Side-chain changes in a nanobody designed against ribonuclease P protein

The target was the ribonuclease P protein component from Bacillota: MNKDQTLRNNKEFRYVYDKGKSFANKYIVMFFIKNELGFNRVGFSTTKKLGNSVVRNKFKRRMKESYRLNKDKFKQGYDIVFLSRPSAKDIDYKSIESAILHLGKISKLLIKG

The starting binder was a nanobody (VHH): EVQLVESGGGVVQPGGSLRLSCAASGFTEDDIRFSWVRQAPGKGPEWVSSIILLIDITLYADSVKGRFTISRDNSKNTLYLQMNSLRPEDTALYYCARDGGDDSGAGSRGYFDHSSQGTLVTVSS

Modelled complex:
Amino acid sequence: MNKDQTLRNNKEFRYVYDKGKSFANKYIVMFFIKNELGFNRVGFSTTKKLGNSVVRNKFKRRMKESYRLNKDKFKQGYDIVFLSRPSAKDIDYKSIESAILHLGKISKLLIKG
Amino acid sequence: EVQLVESGGGVVQPGGSLRLSCAASGFTEDDIRFSWVRQAPGKGPEWVSSIILLIDITLYADSVKGRFTISRDNSKNTLYLQMNSLRPEDTALYYCARDGGDDSGAGSRGYFDHSSQGTLVTVSS
Repeated sequence: MNKDQTLRNNKEFRYVYDKGKSFANKYIVMFFIKNELGFNRVGFSTTKKLGNSVVRNKFKRRMKESYRLNKDKFKQGYDIVFLSRPSAKDIDYKSIESAILHLGKISKLLIKG
Repeated sequence: EVQLVESGGGVVQPGGSLRLSCAASGFTEDDIRFSWVRQAPGKGPEWVSSIILLIDITLYADSVKGRFTISRDNSKNTLYLQMNSLRPEDTALYYCARDGGDDSGAGSRGYFDHSSQGTLVTVSS
């Protein structure tokens, strides 16, 4: 994803947390709010309870890659934050991808079809 | 299942302070978001403040910023709302509520679950 398709600073993350809707499954929480840009901006966060910085950074990279590979399935025009839950500690990549797609489905952010 | 019981309401003069408590049971430390909501006479519910426990972030409505403080004591499973510099327009029935976590931990509703009767705060001279 290019730089303008990511949330970059604490102010942008906090706005989504403050004003956005939330959806969650066992592993990941998704916050989102409509923006006025016509494209999505996505941020990735982890709870400190997930593990040390190596574990958390690996999980963030896996969430980011999962979204990047599936971004064409998502509706555009939203600021989105994906936040790991502690129960996600040892799940594999396929489970992360399934959790992200599930959140897209239950939030109605997936494109029809 | 989360059970929420509010307390600490009462009558106070303008400029005064009050601390609301919300005792919670049946929730875990990874619950998503807890909130205070208020409803003034003749008005709909108004979001006041939230805490996102997973990342320890507090959020406030513009109308209460700088006057109200949300907090939680993890050891007591208790959510607090410290209300300072109270004004007559803060008069309302105050609820604590949980946002999220009803379908495999999903917080799909966007509505606050109303867990109890609420606690009345009256600000008058």

The site spanned target strands carrying Lys21 to Ala24, Val29, Phe31 and Leu83, bordered by helical Arg14, Tyr17 and Asp18 and by Thr47, Lys49, Arg85 and Pro86. Binder Ile32, Leu54, Ile55, Ile57 and Leu59 supplied much of the nonpolar contact. Numbering runs sequentially along each chain and follows no antibody scheme.

All structures and binding outcomes here were computed, not measured. Each design was made from, and compared with, the best binder so far, called the incumbent.

The first change, Ile55Val, shortened a side chain that rested on target Tyr17 and Leu83. The variant's predicted affinity was higher than that of the start, and it became the incumbent. Valine kept both contacts, while binder Ile52 lost its packing against target Tyr17 and Phe31. The smaller residue may have fitted more comfortably, but the contacts alone did not explain the gain.

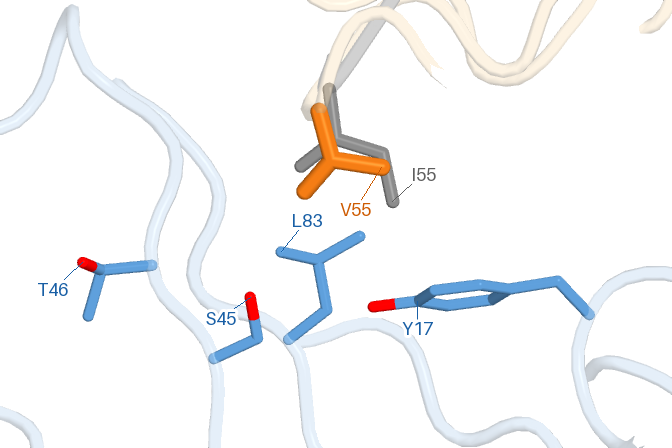
Ile55Val beside target Tyr17 and Leu83, with the old side chain gray, the new one orange and target residues blue. Dashes in these pictures mark polar contacts in a single prediction; some don't hold up in repeat predictions, and the text doesn't count them.

Gly105Glu+Gly107Arg replaced two glycines that only grazed the target, the first at Ser22 and Phe23, the second at Gly20 and Lys21. In brief, the prediction was far better, and both changes were carried forward. Glu105 remained peripheral, but Arg107 lay against target Ser22 and formed a backbone-to-backbone hydrogen bond with it. Binder Arg33 also bonded to target Ser22, the binder's Gly100 backbone bonded to target Arg85, and binder Ala106 met target Phe23. Replacing flexible glycines probably steadied the loop along the strand, though neither change could be credited alone.

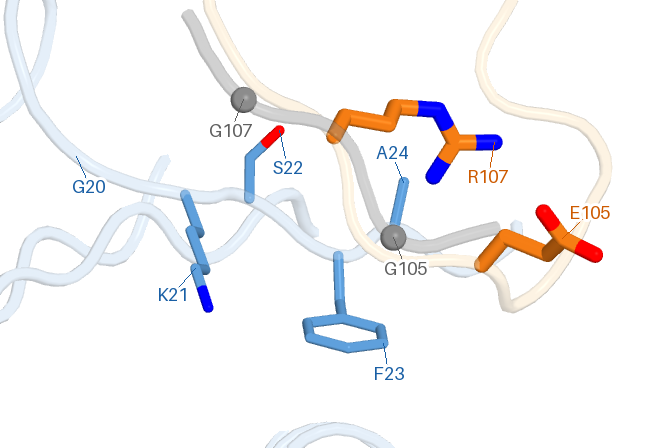
Gly105Glu+Gly107Arg along target Gly20 to Ala24.

Ala106Glu put an acid in place of the methyl group touching target Phe23. Introducing it gave tighter modelled binding and a new incumbent. Glutamate retained that contact and reached target Lys21, adding packing and a salt bridge, while binder Ile32 gained contact with target Arg85. Its length and charge probably let it serve both an aromatic neighbor and a basic one.

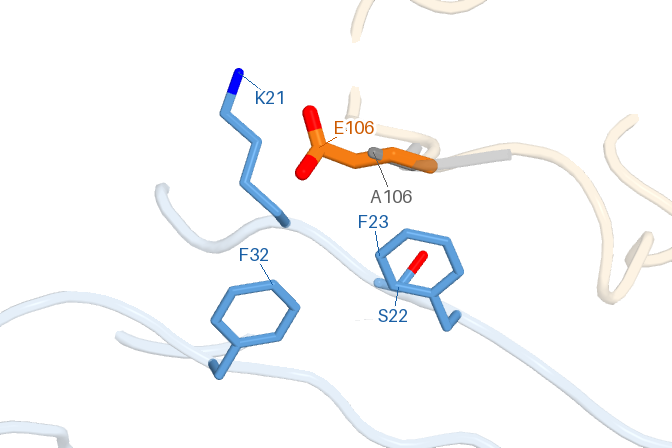
Ala106Glu with target Lys21, Ser22 and Phe23.

Ile32Tyr+Val55Asn altered two nonpolar residues, the first lying on target Val29 and Arg85, the second on target Tyr17 and Leu83. Predicted affinity turned out far lower, and the incumbent stood. Tyr32 hydrogen-bonded to target Ser22 and covered Ala24, Val29 and Phe31. Asn55 traded its packing for a hydrogen bond to target Tyr17, and binder Gly100 lost its bond to target Arg85. The new bonds may not have repaid the cost of stripping water from polar groups, but either change could have been responsible.

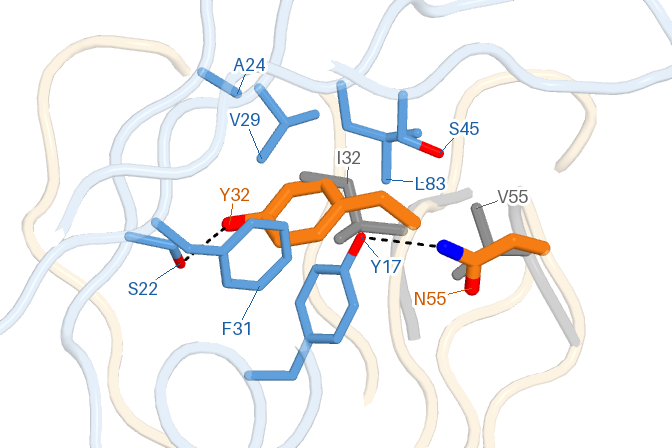
Ile32Tyr+Val55Asn among target Tyr17, Ser22, Val29, Phe31 and Leu83.

Val55Met offered a longer, unbranched side chain where valine met target Tyr17 and Leu83. The variant's computed affinity appeared far below the incumbent's. Methionine kept only the Leu83 contact, and the salt bridge from binder Glu106 to target Lys21 disappeared. Hydrophobicity alone seemed insufficient at a position better suited to a compact, branched shape.

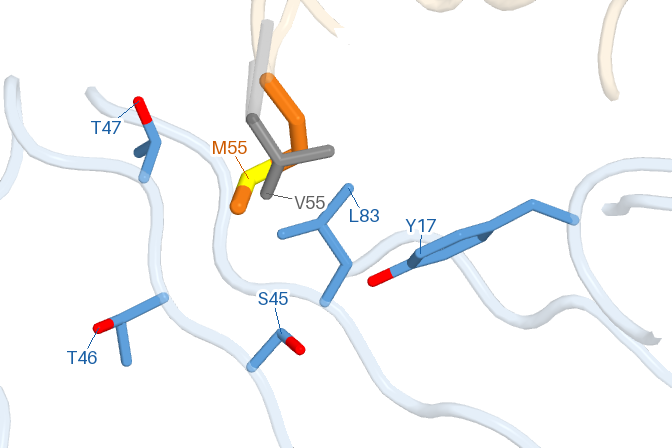
Val55Met near target Tyr17, Thr47 and Leu83.

Thr58Pro changed a residue whose backbone hydrogen-bonded to target Arg14. In a word, the predicted effect was neutral, and threonine was retained. Proline made the same bond, which suggested that the main chain mattered more here than the side chain.

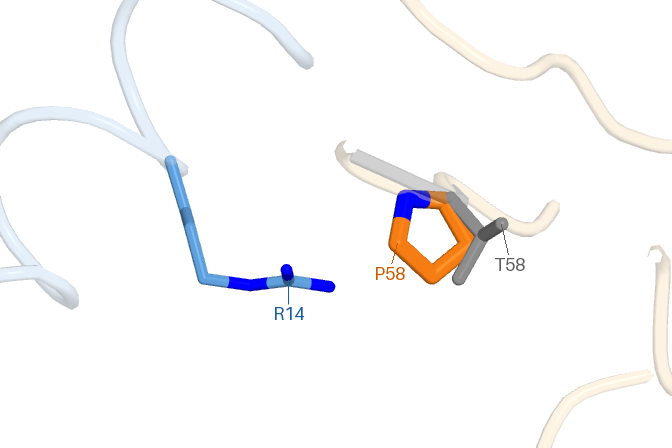
Thr58Pro next to target Arg14.

Leu59Gly removed the side chain lying across target Tyr17 and Asp18. With it came much looser modelled binding. Glycine merely brushed target Arg14 and Asp18, and the binder shifted, its Asp30 and Ile32 both losing hold of target Arg85. Leucine had probably helped to seat the whole binder by covering the helix.

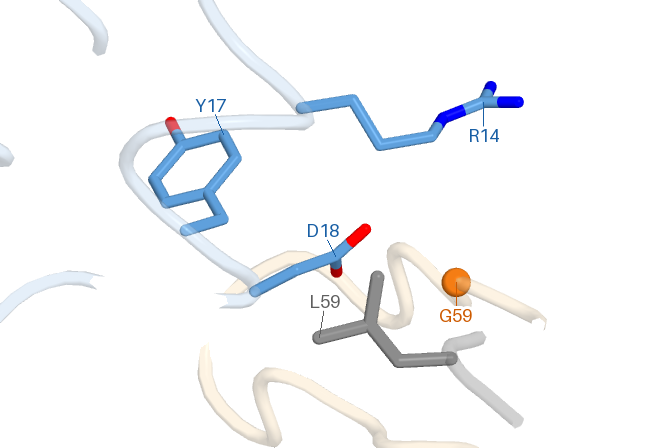
Leu59Gly opposite target Arg14, Tyr17 and Asp18.

Gly101Tyr added a ring where glycine had only skimmed target Ala24 and Arg85. Expected affinity came out far lower. Tyrosine found no stable partner, binder Ile32 and Gly100 lost their contacts with target Arg85, and binder Arg33 moved from target Ser22 to the backbone of Tyr17 and Gly20. The loop may have needed glycine's small size or backbone freedom.

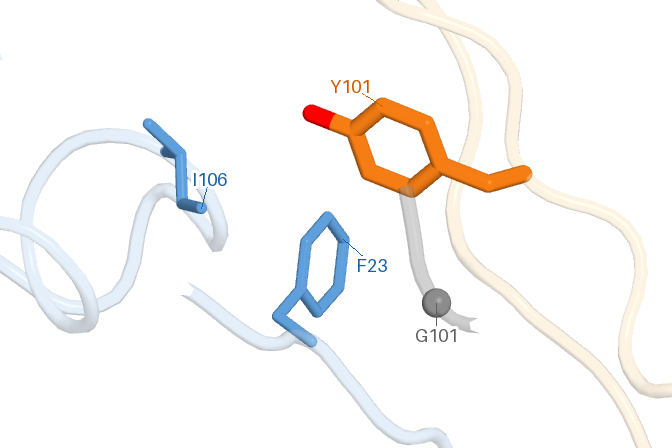
Gly101Tyr with target Phe23 and Ile106, the old binder superimposed on the new pose.

Asp30Trp+Thr58Asp changed two residues that made backbone hydrogen bonds, to target Arg85 and Arg14 respectively. Compared with the incumbent, this design had much lower predicted affinity. Asp58 kept its bond, whereas Trp30 made no lasting contact and binder Ile32 came away from target Val29 and Arg85. A new salt bridge from binder Asp31 to target Arg85 apparently did not compensate. The losses pointed toward tryptophan, although its effect was not isolated.

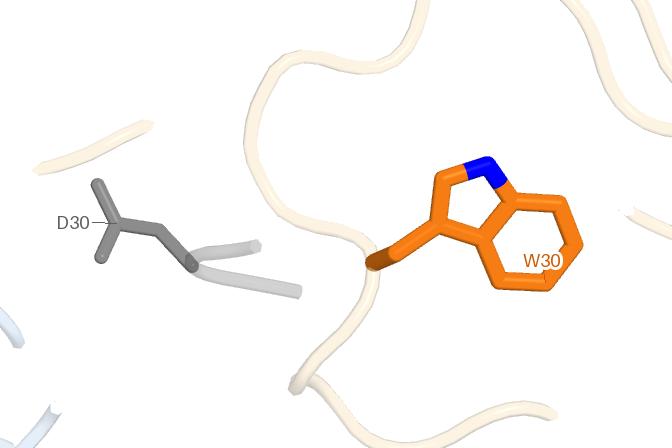
Asp30Trp, the old binder superimposed on the new pose, with no target residue near enough to draw.

Glu29Gln+Glu106Val removed two acids, the first then only loosely adjoining target Lys49 and Pro86, the second engaging target Lys21 and Phe23. Put briefly, the computed result was far worse. Gln29 packed against and hydrogen-bonded to target Lys49, but Val106 lay only on target Ser22. Loss of the salt bridge and aromatic contact was a plausible cause, though a cost at position 29 could not be excluded.

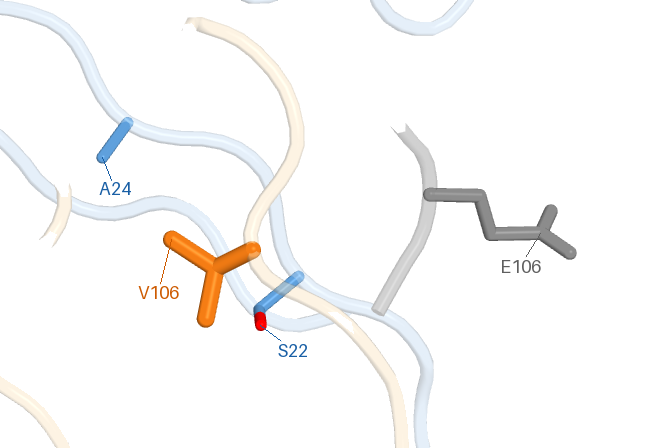
Glu106Val with target Ser22 and Ala24, the old binder superimposed on the new pose.

Asp103Gly trimmed a residue that scarcely reached the target's Ala24 and Ile106. Making this change left modelled binding about steady, and the incumbent remained. Glycine still grazed target Ala24, so the aspartate had probably contributed little. Binder Ile32 lost its contact with target Arg85, while binder Ile52 regained one with target Tyr17.

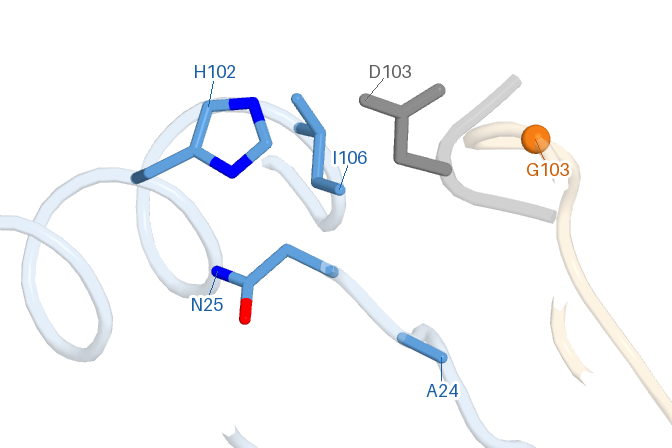
Asp103Gly near target Ala24, Asn25, His102 and Ile106.

Glu29Tyr+Asp30Glu altered the residue at the edge of target Lys49 and Pro86 and its neighbor, whose backbone bonded to target Arg85. Predicted affinity proved far lower. Tyr29 leaned on target Lys49 and Glu30 preserved the backbone bond, but binder Gly100 lost its own bond to Arg85. That loss may have contributed, although the contacts did not clearly account for so large a drop.

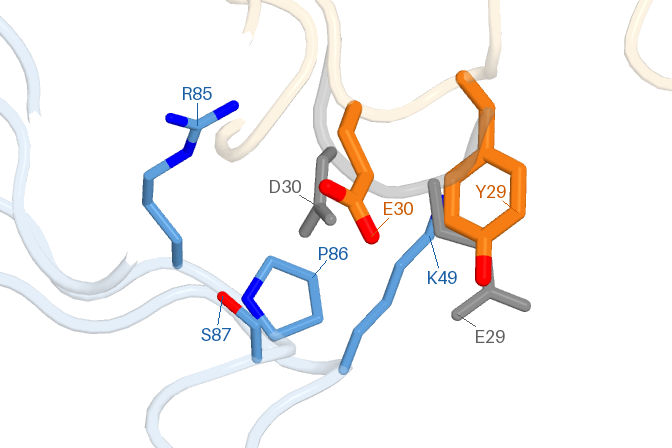
Glu29Tyr+Asp30Glu beside target Lys49, Arg85 and Pro86.

Arg33Tyr+Asp102Tyr replaced an arginine hydrogen-bonded to target Ser22 and an aspartate in faint contact with target Ala24. The variant's modelled affinity seemed lower than the incumbent's. Tyr33 kept a bond to target Ser22 and Tyr102 reached target Asn25 and Lys26. However, salt bridges from binder Glu106 to target Lys21 and from binder Arg109 to target Asp18 were lost, and binder Lys65 approached the like-charged target Lys19. These electrostatic costs probably outweighed the added packing.

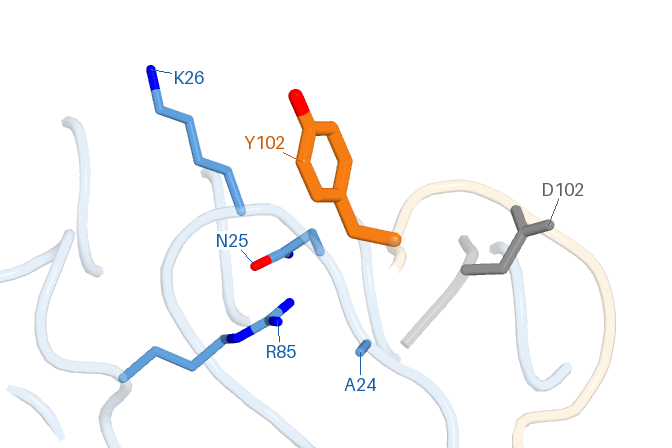
Asp102Tyr with target Ala24, Asn25, Lys26 and Arg85.

Ile32Asn placed an amide where isoleucine had rested on target Val29 and Arg85. In short, the prediction was far worse. The binder could not be placed reliably, so no new contacts could be read. Asparagine is similar in size to isoleucine, which suggested that this position needed nonpolar character.

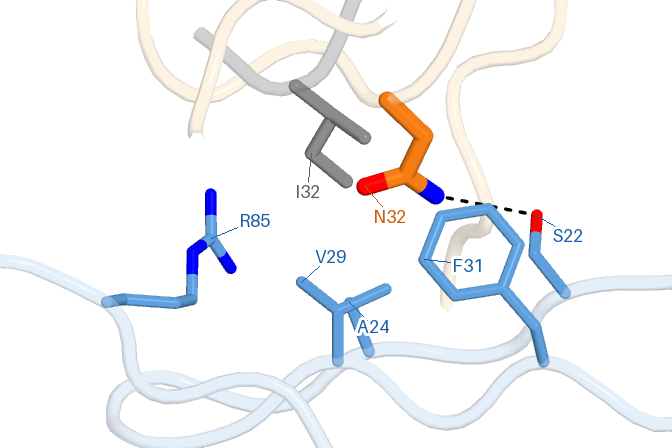
Ile32Asn amid target Ala24, Val29, Phe31 and Arg85.

Glu106Ser shortened the residue that lay on target Phe23 and paired with target Lys21. Introducing it produced much looser predicted binding. Serine hydrogen-bonded to both the backbone and side chain of target Ser22 but gave up glutamate's partners, and binder Ile32 and Gly100 let go of target Arg85. Together with the alanine and valine variants, this suggested that reach and negative charge were worth more than extra local hydrogen bonds.

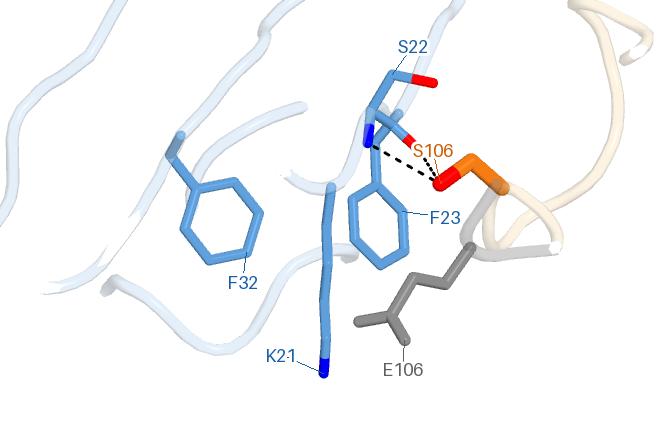
Glu106Ser with target Lys21, Ser22 and Phe23.

Gly101Tyr+Arg109Asn changed the glycine bordering target Ala24 and Arg85, together with an arginine that formed a salt bridge with target Asp18 while lying near target Lys19. Computed affinity turned out far lower, and no trustworthy pose emerged. Since Gly101Tyr had fared very poorly alone, the effect of Arg109Asn remained unknown.

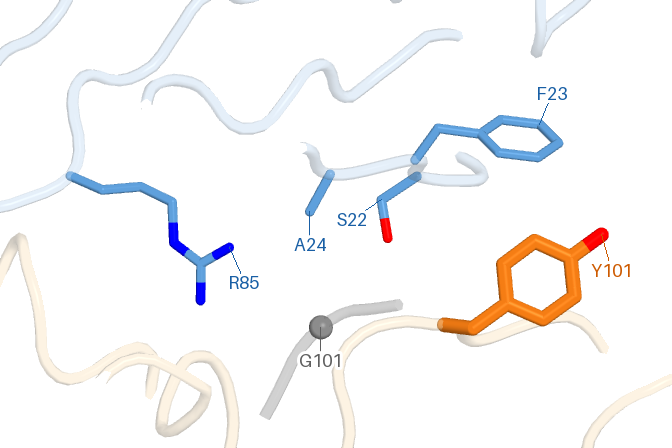
Gly101Tyr near target Ser22, Phe23, Ala24 and Arg85, the variant superimposed on the earlier design's pose.

The best design overall therefore carried Ile55Val+Gly105Glu+Ala106Glu+Gly107Arg. Its interface was modelled with confidence, and it was predicted to bind far better than the start.

Its sequence was: EVQLVESGGGVVQPGGSLRLSCAASGFTEDDIRFSWVRQAPGKGPEWVSSIILLVDITLYADSVKGRFTISRDNSKNTLYLQMNSLRPEDTALYYCARDGGDDSEERSRGYFDHSSQGTLVTVSS

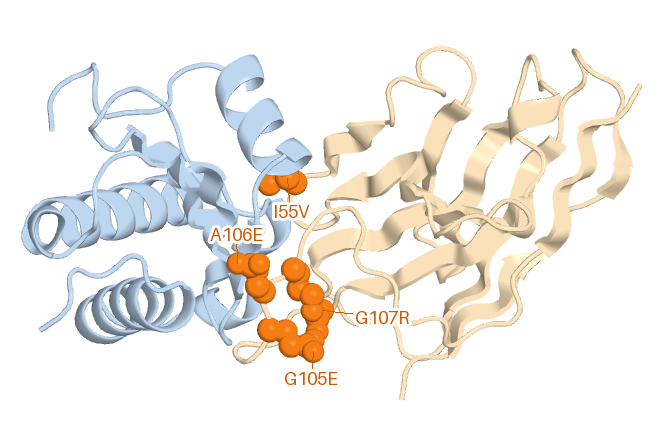
The final complex, with the target pale blue, the binder pale orange and side chains differing from the start as orange spheres.

Against this target, the predictions favored a well-fitted aliphatic core: binder Ile32 on target Val29, a compact Val55 on target Tyr17 and Leu83, and Leu59 over target Tyr17 and Asp18. Binder Leu54 and Ile57 added packing but were never varied. The predictions also favored a long acidic residue at binder position 106 to meet target Lys21 and Phe23, in a loop whose backbone paired with target Ser22 at position 107.

The favored design kept backbone bonds from binder positions 30 and 100 to target Arg85 and from 58 to target Arg14, with binder Arg33 and Arg109 engaging target Ser22 and Asp18. Proline at binder position 58 and glycine at 103 were tolerated. The predictions argued against methionine at 55, asparagine at 32, glycine at 59, tyrosine at 101 and short uncharged residues at 106. Less certainly, because the changes came in pairs, they also disfavored a polar residue at 55 and added bulk at 29, 30 or 32.